The starting design was an antibody Fv modelled against dynein light chain, with its VH loops lying along a target helix and reaching the neighbouring strand and N-terminal loop. All structures and outcomes described here were computed, not measured in an assay.

Target sequence: MSERKAVIKNSDMNTDMQEDAVHTAAAATEKYQVEKDIAAFVKKDFDRKYGSTWHCIVGKHFGSYVTHETQNFIYFYLDGRAFLLFKSG

Starting design: VH: EVKLEESGGGLVQPGGSMKLSCAASGFTFRYRNLNWVRQSPEKGLEWVAEIRSPFYNYAIYYAESVKERFTILRDDSKSSVYLQMNSLRAEDTGIYYCSRKLVLYRENIIVFFNVWGAGTTVTVSS VL: DIQMTQSPTSLSASVGETVTITCRTSENIDGYLTWYQQKQGKSPQVLVYNANNLADGVPSRFSGSGSGTQYSLKINSLQPEDFGTYYCQHFYSNPFTFGGGTKLEIK

Here is the predicted structure of the unmutated complex.
């Protein structure tokens, strides 16, 4: 059986937060097709759960250089898309 | 806070049936894989069953010792997992824990039971 | 199934001592070993995953090591709250079996 998985490339979150990020992203991709709407869903869910202000970028190719609060950063792939999620505010 | 709470245990005769429940709160239940693990003085900790999230097509797995007698079920609308136990035997006696399995794919795969309930006791005796 | 053999079955130690608990496996589990602590009347709680990684919030006096078929949990400078039973579990292949436990009593 080919198992769907999200591959985490870099994160300083605790393990429970990392699992939340992956599953929130999966739920977003099941609900929305447009990457902007996927990113909005993930950002809003994390604002609600962990306090503002979160930022989320979703796409196949992008460079990034960001400043983030300690223990509030994750970068992972799901379904051929990169997800960057971090708190800075 | 993340919480799992088991209920439904008690005394039952051999050959009888019992249904355990586990109610979850503090996390998005439908995204998680849920398990039952039991503990007895004679056998220690023993994994019993797993039901996976919709992400994994609700796949179900049983320990060989309980296969065809136990049924694991989930109701995502109630954030609950259940264990229907039939044809109970003395060796099924123990504390039954509901547990959530963490799975992360990084440099290596990370897997462990990261959330456990307090357990519910099942006693099978004549 | 992979058999998990813990030793010792029980031990007593004084506060401030260092103890080591071992878990031997019947076949190579490639470092996919987890240690749990279970206090009296409570459910297990994770201490170490993948042989040598501390779970979130676990004090640094706990450490894990090992590879292949032999693994250890070391507890430095024992504290009163460390008494209880310690279990290993592998996550190499189904079924994910547990060790028989090591009961740690503090004098």
């Amino acid at each position: 059986m080919s198992e769907r998985k999200a591959v985490i490339k870099n994160s300083d979150m605790n393990t429970d937060m990392q699992e939340d990020a992956v599953h929130t992203a999966a739920a977003a991709t099941e609900k929305y097709q447009v990457e902007k709407d996927i990113a909005a869903f993930v950002k809003k869910d994390f604002d609600r759960k962990y306090g503002s202000t979160w930022h989320c970028i979703v796409g196949k190719h992008f460079g990034s250089y960001v400043t983030h609060e300690t223990q509030n950063f994750i970068y992972f792939y799901l379904d051929g898309r990169a997800f960057l999620l971090f708190k800075s505010g | 806070e993340v919480k799992l709470e088991e209920s439904g245990g008690g005394l039952v005769q051999p050959g009888g049936s019992m249904k355990l429940s586990c109610a979850a709160s503090g996390f998005t239940f439908r995204y998680r894989n849920l398990n039952w693990v039991r503990q007895s003085p004679e056998k220690g900790l023993e994994w019993v069953a797993e039901i996976r999230s919709p992400f994994y097509n609700y796949a179900i797995y049983y320990a060989e010792s309980v296969k065809e007698r136990f049924t694991i079920l989930r109701d995502d609308s109630k954030s609950s997992v259940y264990l229907q136990m039939n044809s109970l035997r003395a060796e099924d006696t123990g504390i039954y824990y509901c547990s959530r399995k963490l799975v992360l794919y990084r440099e290596n795969i990370i897997v462990f039971f990261n959330v456990w309930g307090a357990g519910t006791t099942v006693t099978v005796s004549s | 199934d992979i058999q998990m053999t813990q030793s010792p079955t029980s031990l007593s130690a004084s506060v401030g001592e260092t103890v080591t608990i071992t878990c031997r496996t019947s076949e190579n589990i490639d470092g996919y070993l987890t240690w749990y602590q279970q206090k009296q009347g409570k459910s297990p709680q994770v201490l170490v995953y993948n042989a040598n990684n501390l779970a979130d919030g676990v004090p640094s006096r706990f450490s894990g090591s090992g590879s292949g078929t032999q693994y250890s949990l070391k507890i430095n400078s024992l504290q009163p709250e460390d008494f209880g039973t310690y279990y290993c579990q592998h996550f190499y292949s189904n079924p994910f079996t547990f060790g028989g436990g090591t009961k740690l009593e503090i004098k």

Numbering is sequential along each chain; binder residues are marked VH or VL, and unmarked residues are the target's. CDR-H1 faced the helix from Glu19 to Glu30, CDR-H2 reached Glu3, Arg4 and Lys5, and CDR-H3 spanned the helix and the strand at Ile8. VL contributed only VL Asp56, at Asn14 and Thr15. Each variant was compared with the baseline, the best design up to that point.

VH Tyr105Ser removed a CDR-H3 ring that lay against Lys5, from a residue that also hydrogen bonded to Glu3 and paired its backbone with that of Ile8. The variant was predicted to bind more weakly and could not be placed reliably. Serine can still pair through its backbone, so the lost side-chain contacts were the likelier cause.

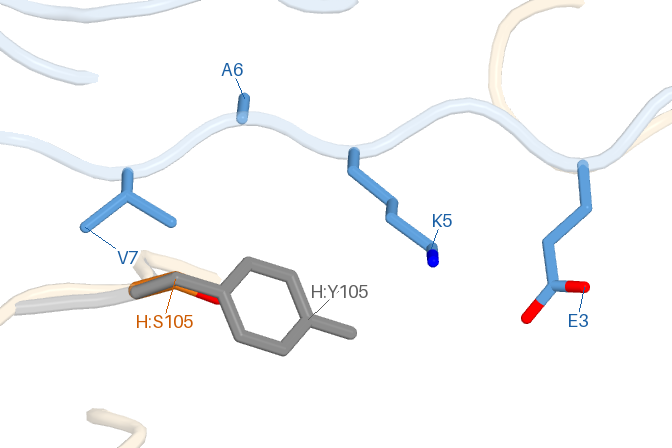
VH Tyr105Ser near Glu3, Lys5 and Val7, with the old side chain gray, the new one orange and target residues blue. Only one of the repeated predictions is pictured each time, with dashes for its possible hydrogen bonds; a bond that most other predictions lack is treated as absent in the text.

In CDR-H1, VH Tyr31Lys replaced a residue that rested on His23 and Ala27 and made a backbone hydrogen bond to His23. Predicted affinity decreased sharply, and no dependable pose emerged. A flexible, charged chain probably covered this helix face less well than a flat ring.

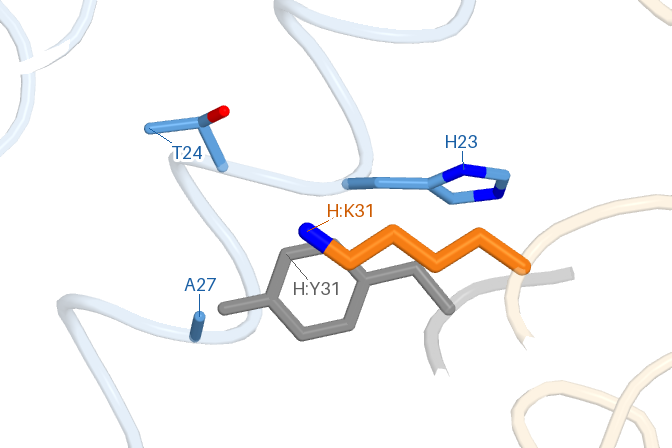
VH Tyr31Lys beside His23, Thr24 and Ala27.

VH Tyr31Ile+Arg106Lys changed the same tyrosine along with a CDR-H3 arginine that packed against Ile8 and hydrogen bonded to Gln18. Computed binding went far down, leaving the placement uncertain. Keeping hydrophobicity at one site and charge at the other was not enough, though either mutation could have been responsible.

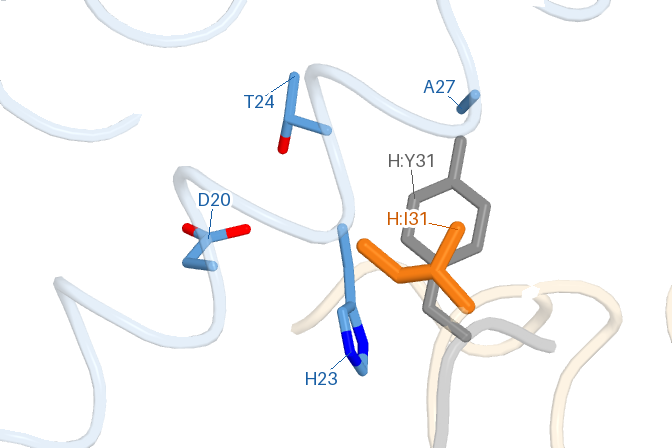
VH Tyr31Ile beside Asp20, His23, Thr24 and Ala27.

VH Ser53Thr added a methyl group to a CDR-H2 residue that had no consistent target contact. This variant was predicted to bind more tightly and became the baseline. The threonine both packed against His23 and hydrogen bonded to it, perhaps because branching oriented the hydroxyl while adding surface. The gain came despite loss of the VH Tyr31 backbone bond to His23 and of the VL Asp56 contacts with Asn14 and the Thr15 backbone.

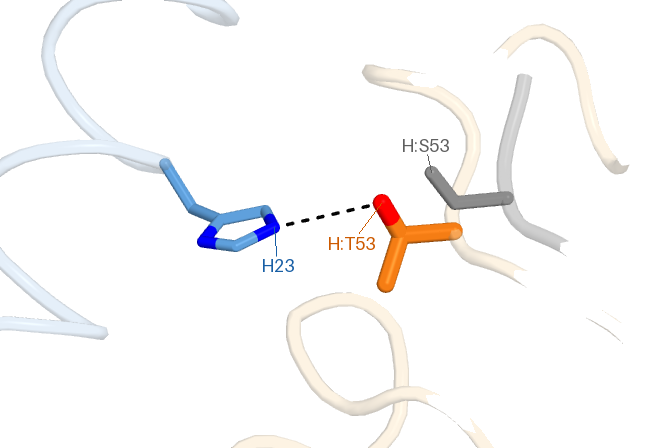
VH Ser53Thr beside His23.

VH Arg52Lys+Leu104Tyr altered a CDR-H2 salt bridge to Glu3 and a CDR-H3 leucine nestled among Ile8, Thr15, Gln18 and Glu19. The pair was expected to reduce affinity greatly, and its pose was unresolved. Tyrosine may have been too bulky for the space between strand and helix, but the shorter reach of lysine could also have mattered.

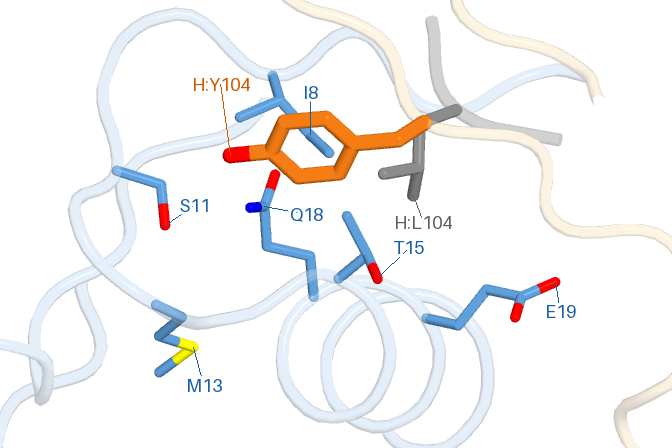
VH Leu104Tyr, superposed on the baseline pose, among Ile8, Thr15, Gln18 and Glu19.

VH Tyr105Val+Arg106Phe changed adjacent residues along the strand. The tyrosine contacted Lys5 and the Ile8 backbone, while the arginine lay on Ile8 and hydrogen bonded to Gln18 and the Ser11 backbone. Predicted affinity decreased. Valine kept the backbone pairing but packed on Val7 instead of Lys5, and phenylalanine retained only the Ile8 contact. VH Phe55 also left Lys5, while VH Tyr31 and VH Val103 regained backbone bonds to the helix. Nonpolar packing apparently did not replace the arginine's hydrogen bonds and the tyrosine's reach.

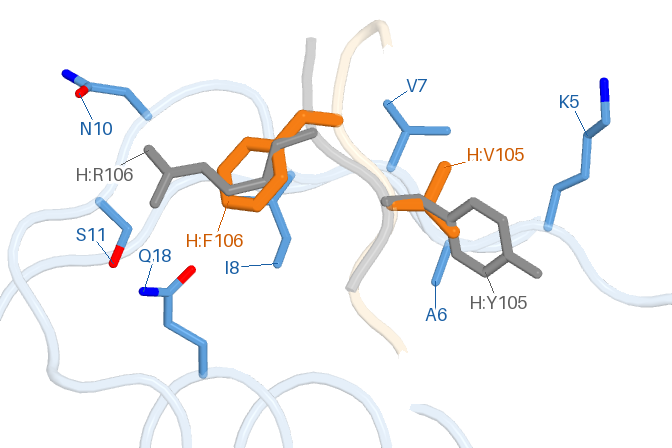
VH Tyr105Val+Arg106Phe with Lys5, Val7, Ile8, Ser11 and Gln18.

VH Tyr31Glu put a carboxylate in place of the ring, which in this baseline lay on His23 and Thr24. The mutation was predicted to be very harmful, and no reliable complex was obtained. Besides losing the ring, it probably brought unfavorable charge to a helix already carrying Glu19 and Asp20.

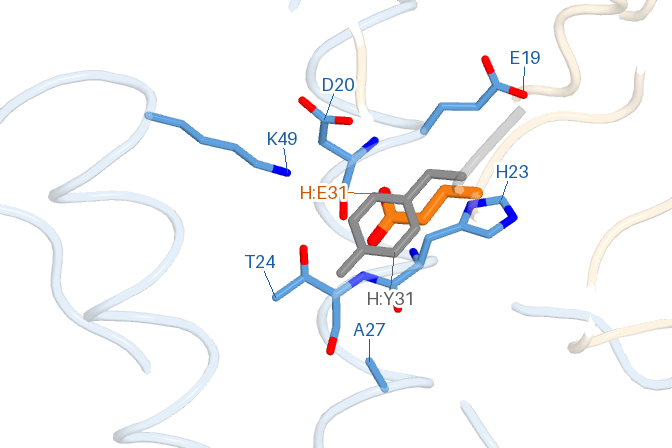
VH Tyr31Glu, superposed on the baseline pose, near Glu19, Asp20, His23 and Thr24.

VH Tyr31Asp+Arg100Ser exchanged that ring for a shorter acid and removed the CDR-H3 salt bridge to Asp16. Computed binding fell steeply, with no settled pose. Both mutations made the binder more negative opposite an acidic helix, a plausible cause that could not be assigned to either alone.

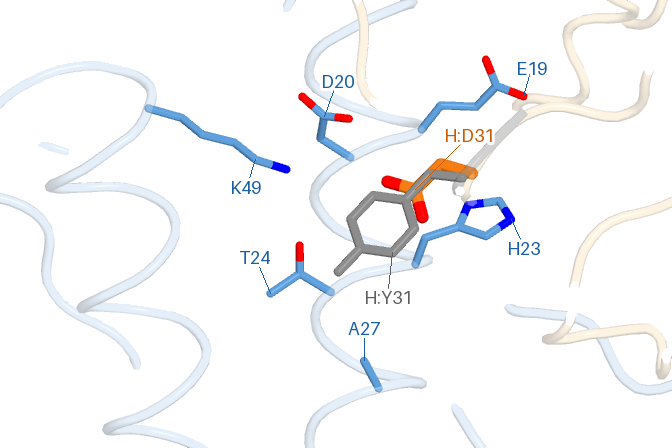
VH Tyr31Asp, superposed on the baseline pose, near Asp20, His23 and Thr24.

VH Phe55Leu+Leu102Val shortened two hydrophobic side chains. The CDR-H2 phenylalanine touched Arg4, Lys5, Val22, His23, Ala26 and Leu78, and the CDR-H3 leucine touched Thr15 and Glu19. Predicted affinity increased, and both mutations were carried forward. VH Leu55 kept Arg4, His23 and Ala26, and VH Val102 kept Glu19, while VH Tyr31 recovered its backbone bond to His23 and its packing on Ala27. The smaller residues may have let the loops seat better on the helix, although neither was tested alone.

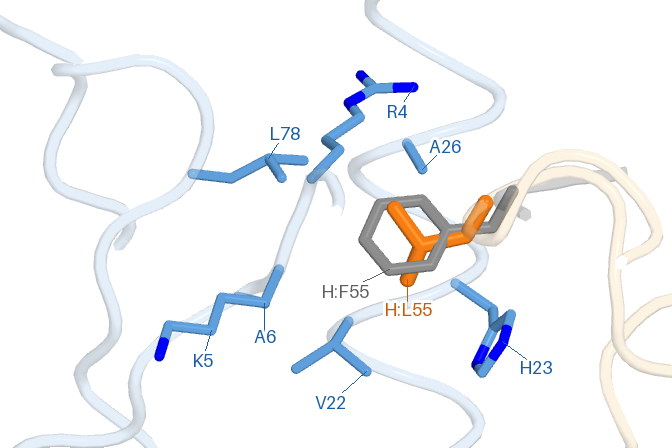
VH Phe55Leu with Arg4, Lys5, Val22, His23, Ala26 and Leu78.

VH Arg100Leu+Leu104Phe removed the charge paired with Asp16 and enlarged the leucine between Ile8 and the helix. The variant was predicted to bind far more weakly and had no trustworthy pose. A lost salt bridge, crowding by the ring, or both could account for this.

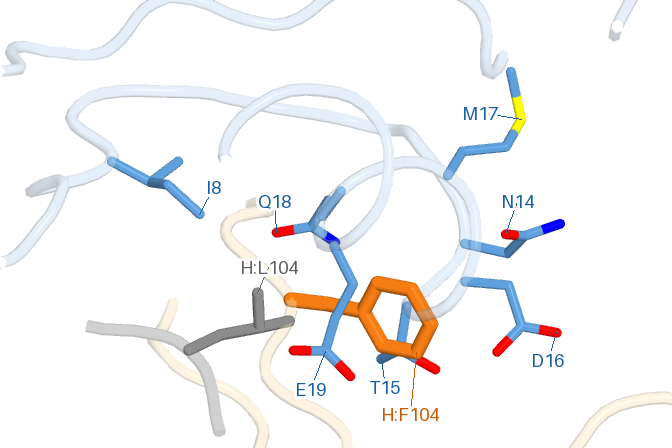
VH Leu104Phe, superposed on the baseline pose, among Ile8, Thr15, Gln18 and Glu19.

VH Arg32Leu+Arg52Ser replaced two arginines. The first, in CDR-H1, formed salt bridges with Glu19 and Asp20 and hydrogen bonded to the Asp16 backbone; the second no longer had a persistent target contact. A large decrease in affinity was predicted, and the complex was poorly defined. Losing VH Arg32 seemed the likelier cause, since leucine cannot complement the acidic patch.

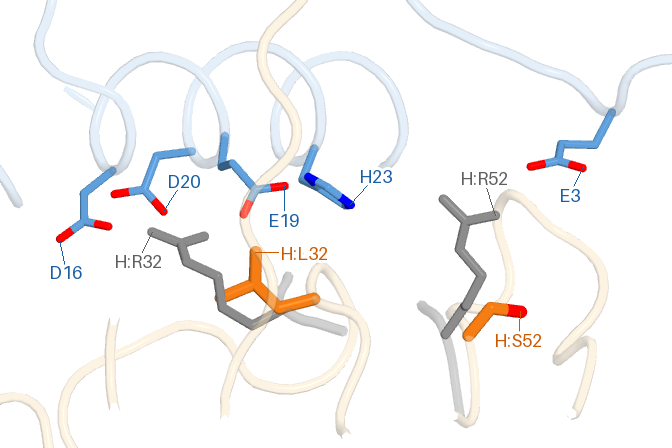
VH Arg32Leu+Arg52Ser, superposed on the baseline pose, with Glu3, Asp16, Glu19 and Asp20.

VH Leu55Tyr+Arg106Asn introduced a ring at the contact with Arg4, His23 and Ala26 and shortened the residue linking Ile8, Ser11 and Gln18. The combination was expected to reduce affinity severely, and no firm placement was found. Asparagine probably could not span the arginine's partners, and the tyrosine hydroxyl may have suited its partly nonpolar site poorly.

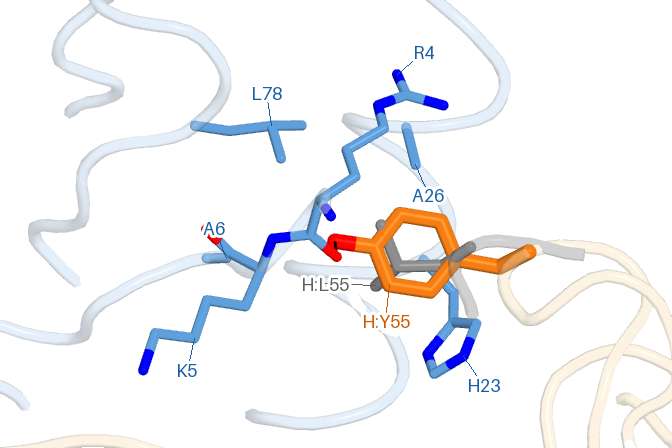
VH Leu55Tyr near Arg4, His23, Ala26 and Leu78.

VH Pro54Gln+Lys101Met changed a CDR-H2 proline with no regular target contact and a CDR-H3 lysine that only grazed Glu19. Computed binding went up, and this variant became the baseline. Glutamine formed a hydrogen bond to Glu30, while methionine remained marginal at Glu19. The added bond was the most visible explanation, but the two effects were not separated.

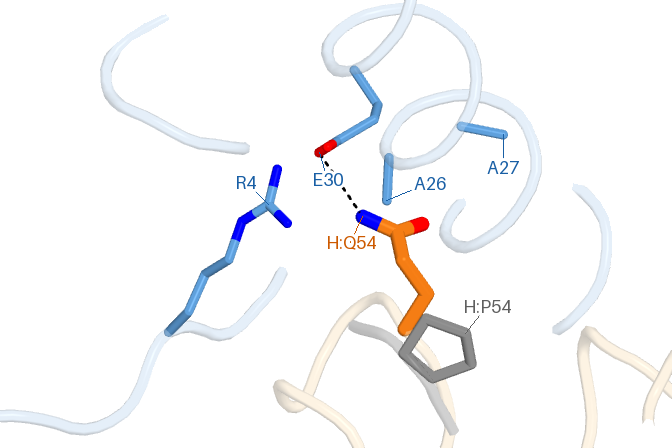
VH Pro54Gln near Arg4, Ala26, Ala27 and Glu30.

VH Phe112Tyr+VL Gly31Asn altered a CDR-H3 ring that brushed Thr15 and a CDR-L1 glycine without stable target contact. The pair was predicted to be harmless but brought no clear gain, so the baseline was retained. Neither new residue engaged the target further, consistent with peripheral positions, although VH Arg32 gained a salt bridge to Asp16.

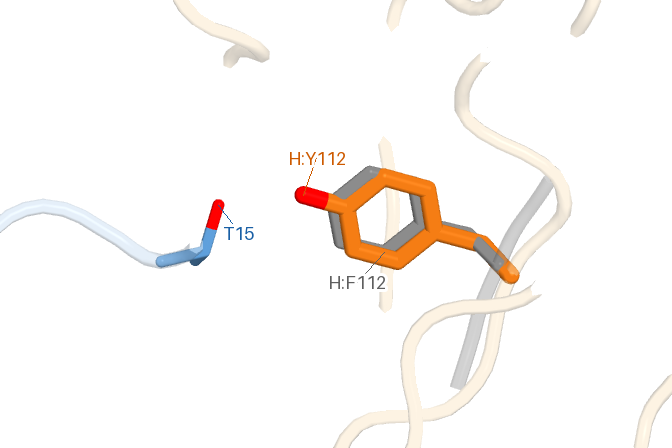
VH Phe112Tyr beside Thr15.

VH Val102Asn+Arg106Met made a light contact with Thr15 and Glu19 polar and replaced the arginine at Ile8, Ser11 and Gln18. Predicted affinity dropped heavily, and the pose became unreliable. Methionine has length but no hydrogen bond donor in its side chain, which may have mattered more than the change to the peripheral valine.

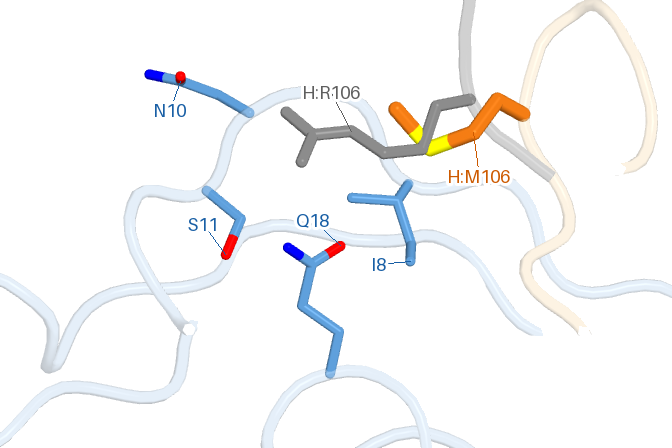
VH Arg106Met with Ile8, Asn10, Ser11 and Gln18.

VH Tyr31Asp+Leu104Pro replaced both the ring on His23 and Thr24 and the leucine between strand and helix. This was predicted to be strongly harmful, with no credible pose. Aspartate presumably shared the drawbacks of glutamate, and proline may have distorted CDR-H3 next to its backbone pairing with Ile8.

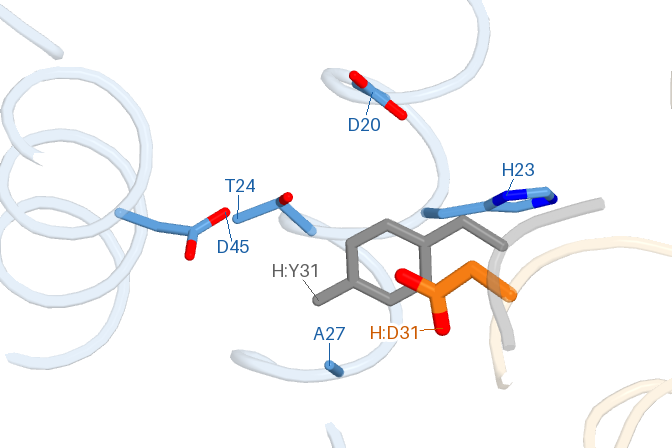
VH Tyr31Asp near Asp20, His23, Thr24 and Ala27.

VH Thr53Pro+Gln54Lys changed the CDR-H2 residues that hydrogen bonded to His23 and Glu30, respectively. The variant was predicted to bind more weakly. Proline still packed on His23 but lost the hydrogen bond, and lysine formed a salt bridge with Glu30. That charge pair apparently did not compensate for the missing hydroxyl or a more constrained loop.

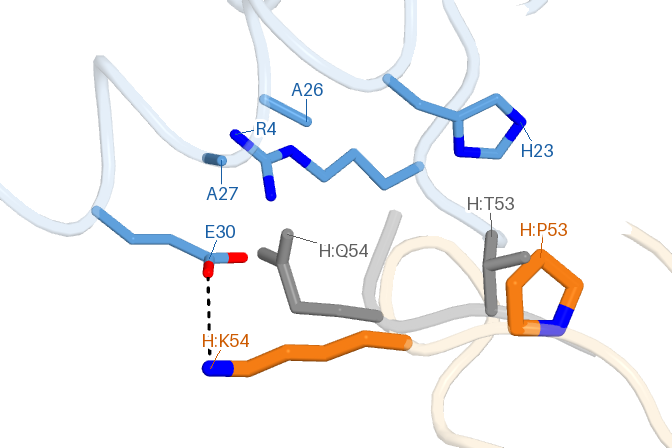
VH Thr53Pro+Gln54Lys with His23, Ala26, Ala27 and Glu30.

The best design carried VH Ser53Thr+Pro54Gln+Phe55Leu+Lys101Met+Leu102Val. It had a confidently modelled interface and was predicted to bind much more tightly than the starting design.

Final design: VH: EVKLEESGGGLVQPGGSMKLSCAASGFTFRYRNLNWVRQSPEKGLEWVAEIRTQLYNYAIYYAESVKERFTILRDDSKSSVYLQMNSLRAEDTGIYYCSRMVVLYRENIIVFFNVWGAGTTVTVSS VL: DIQMTQSPTSLSASVGETVTITCRTSENIDGYLTWYQQKQGKSPQVLVYNANNLADGVPSRFSGSGSGTQYSLKINSLQPEDFGTYYCQHFYSNPFTFGGGTKLEIK

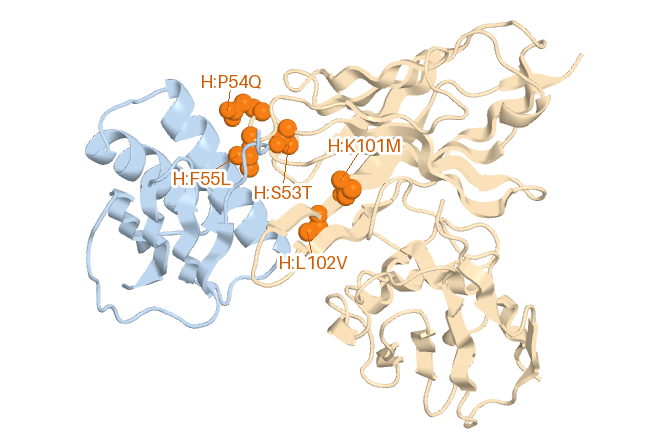
The whole final complex, with the target pale blue, the binder pale orange and side chains that differ from the start as orange spheres.

Overall, the predictions favored close coverage of His23 by an aromatic ring at VH Tyr31, a small branched hydroxyl residue at VH Thr53 and a moderate hydrophobe at VH Leu55, with VH Gln54 donating a hydrogen bond to Glu30. They favored positive charge from VH Arg32 and VH Arg100 opposite Asp16, Glu19 and Asp20. Toward the strand, they favored aliphatic packing by VH Leu104, a large ring with backbone pairing at VH Tyr105, and the long hydrogen-bonding side chain of VH Arg106. They disfavored charged replacements for VH Tyr31, a small residue in place of VH Tyr105, rings or proline in place of VH Leu104, and loss of the contacting arginines. Single mutations supported the preferences at VH positions 31, 53 and 105; the others were inferred from paired mutations and modelled contacts.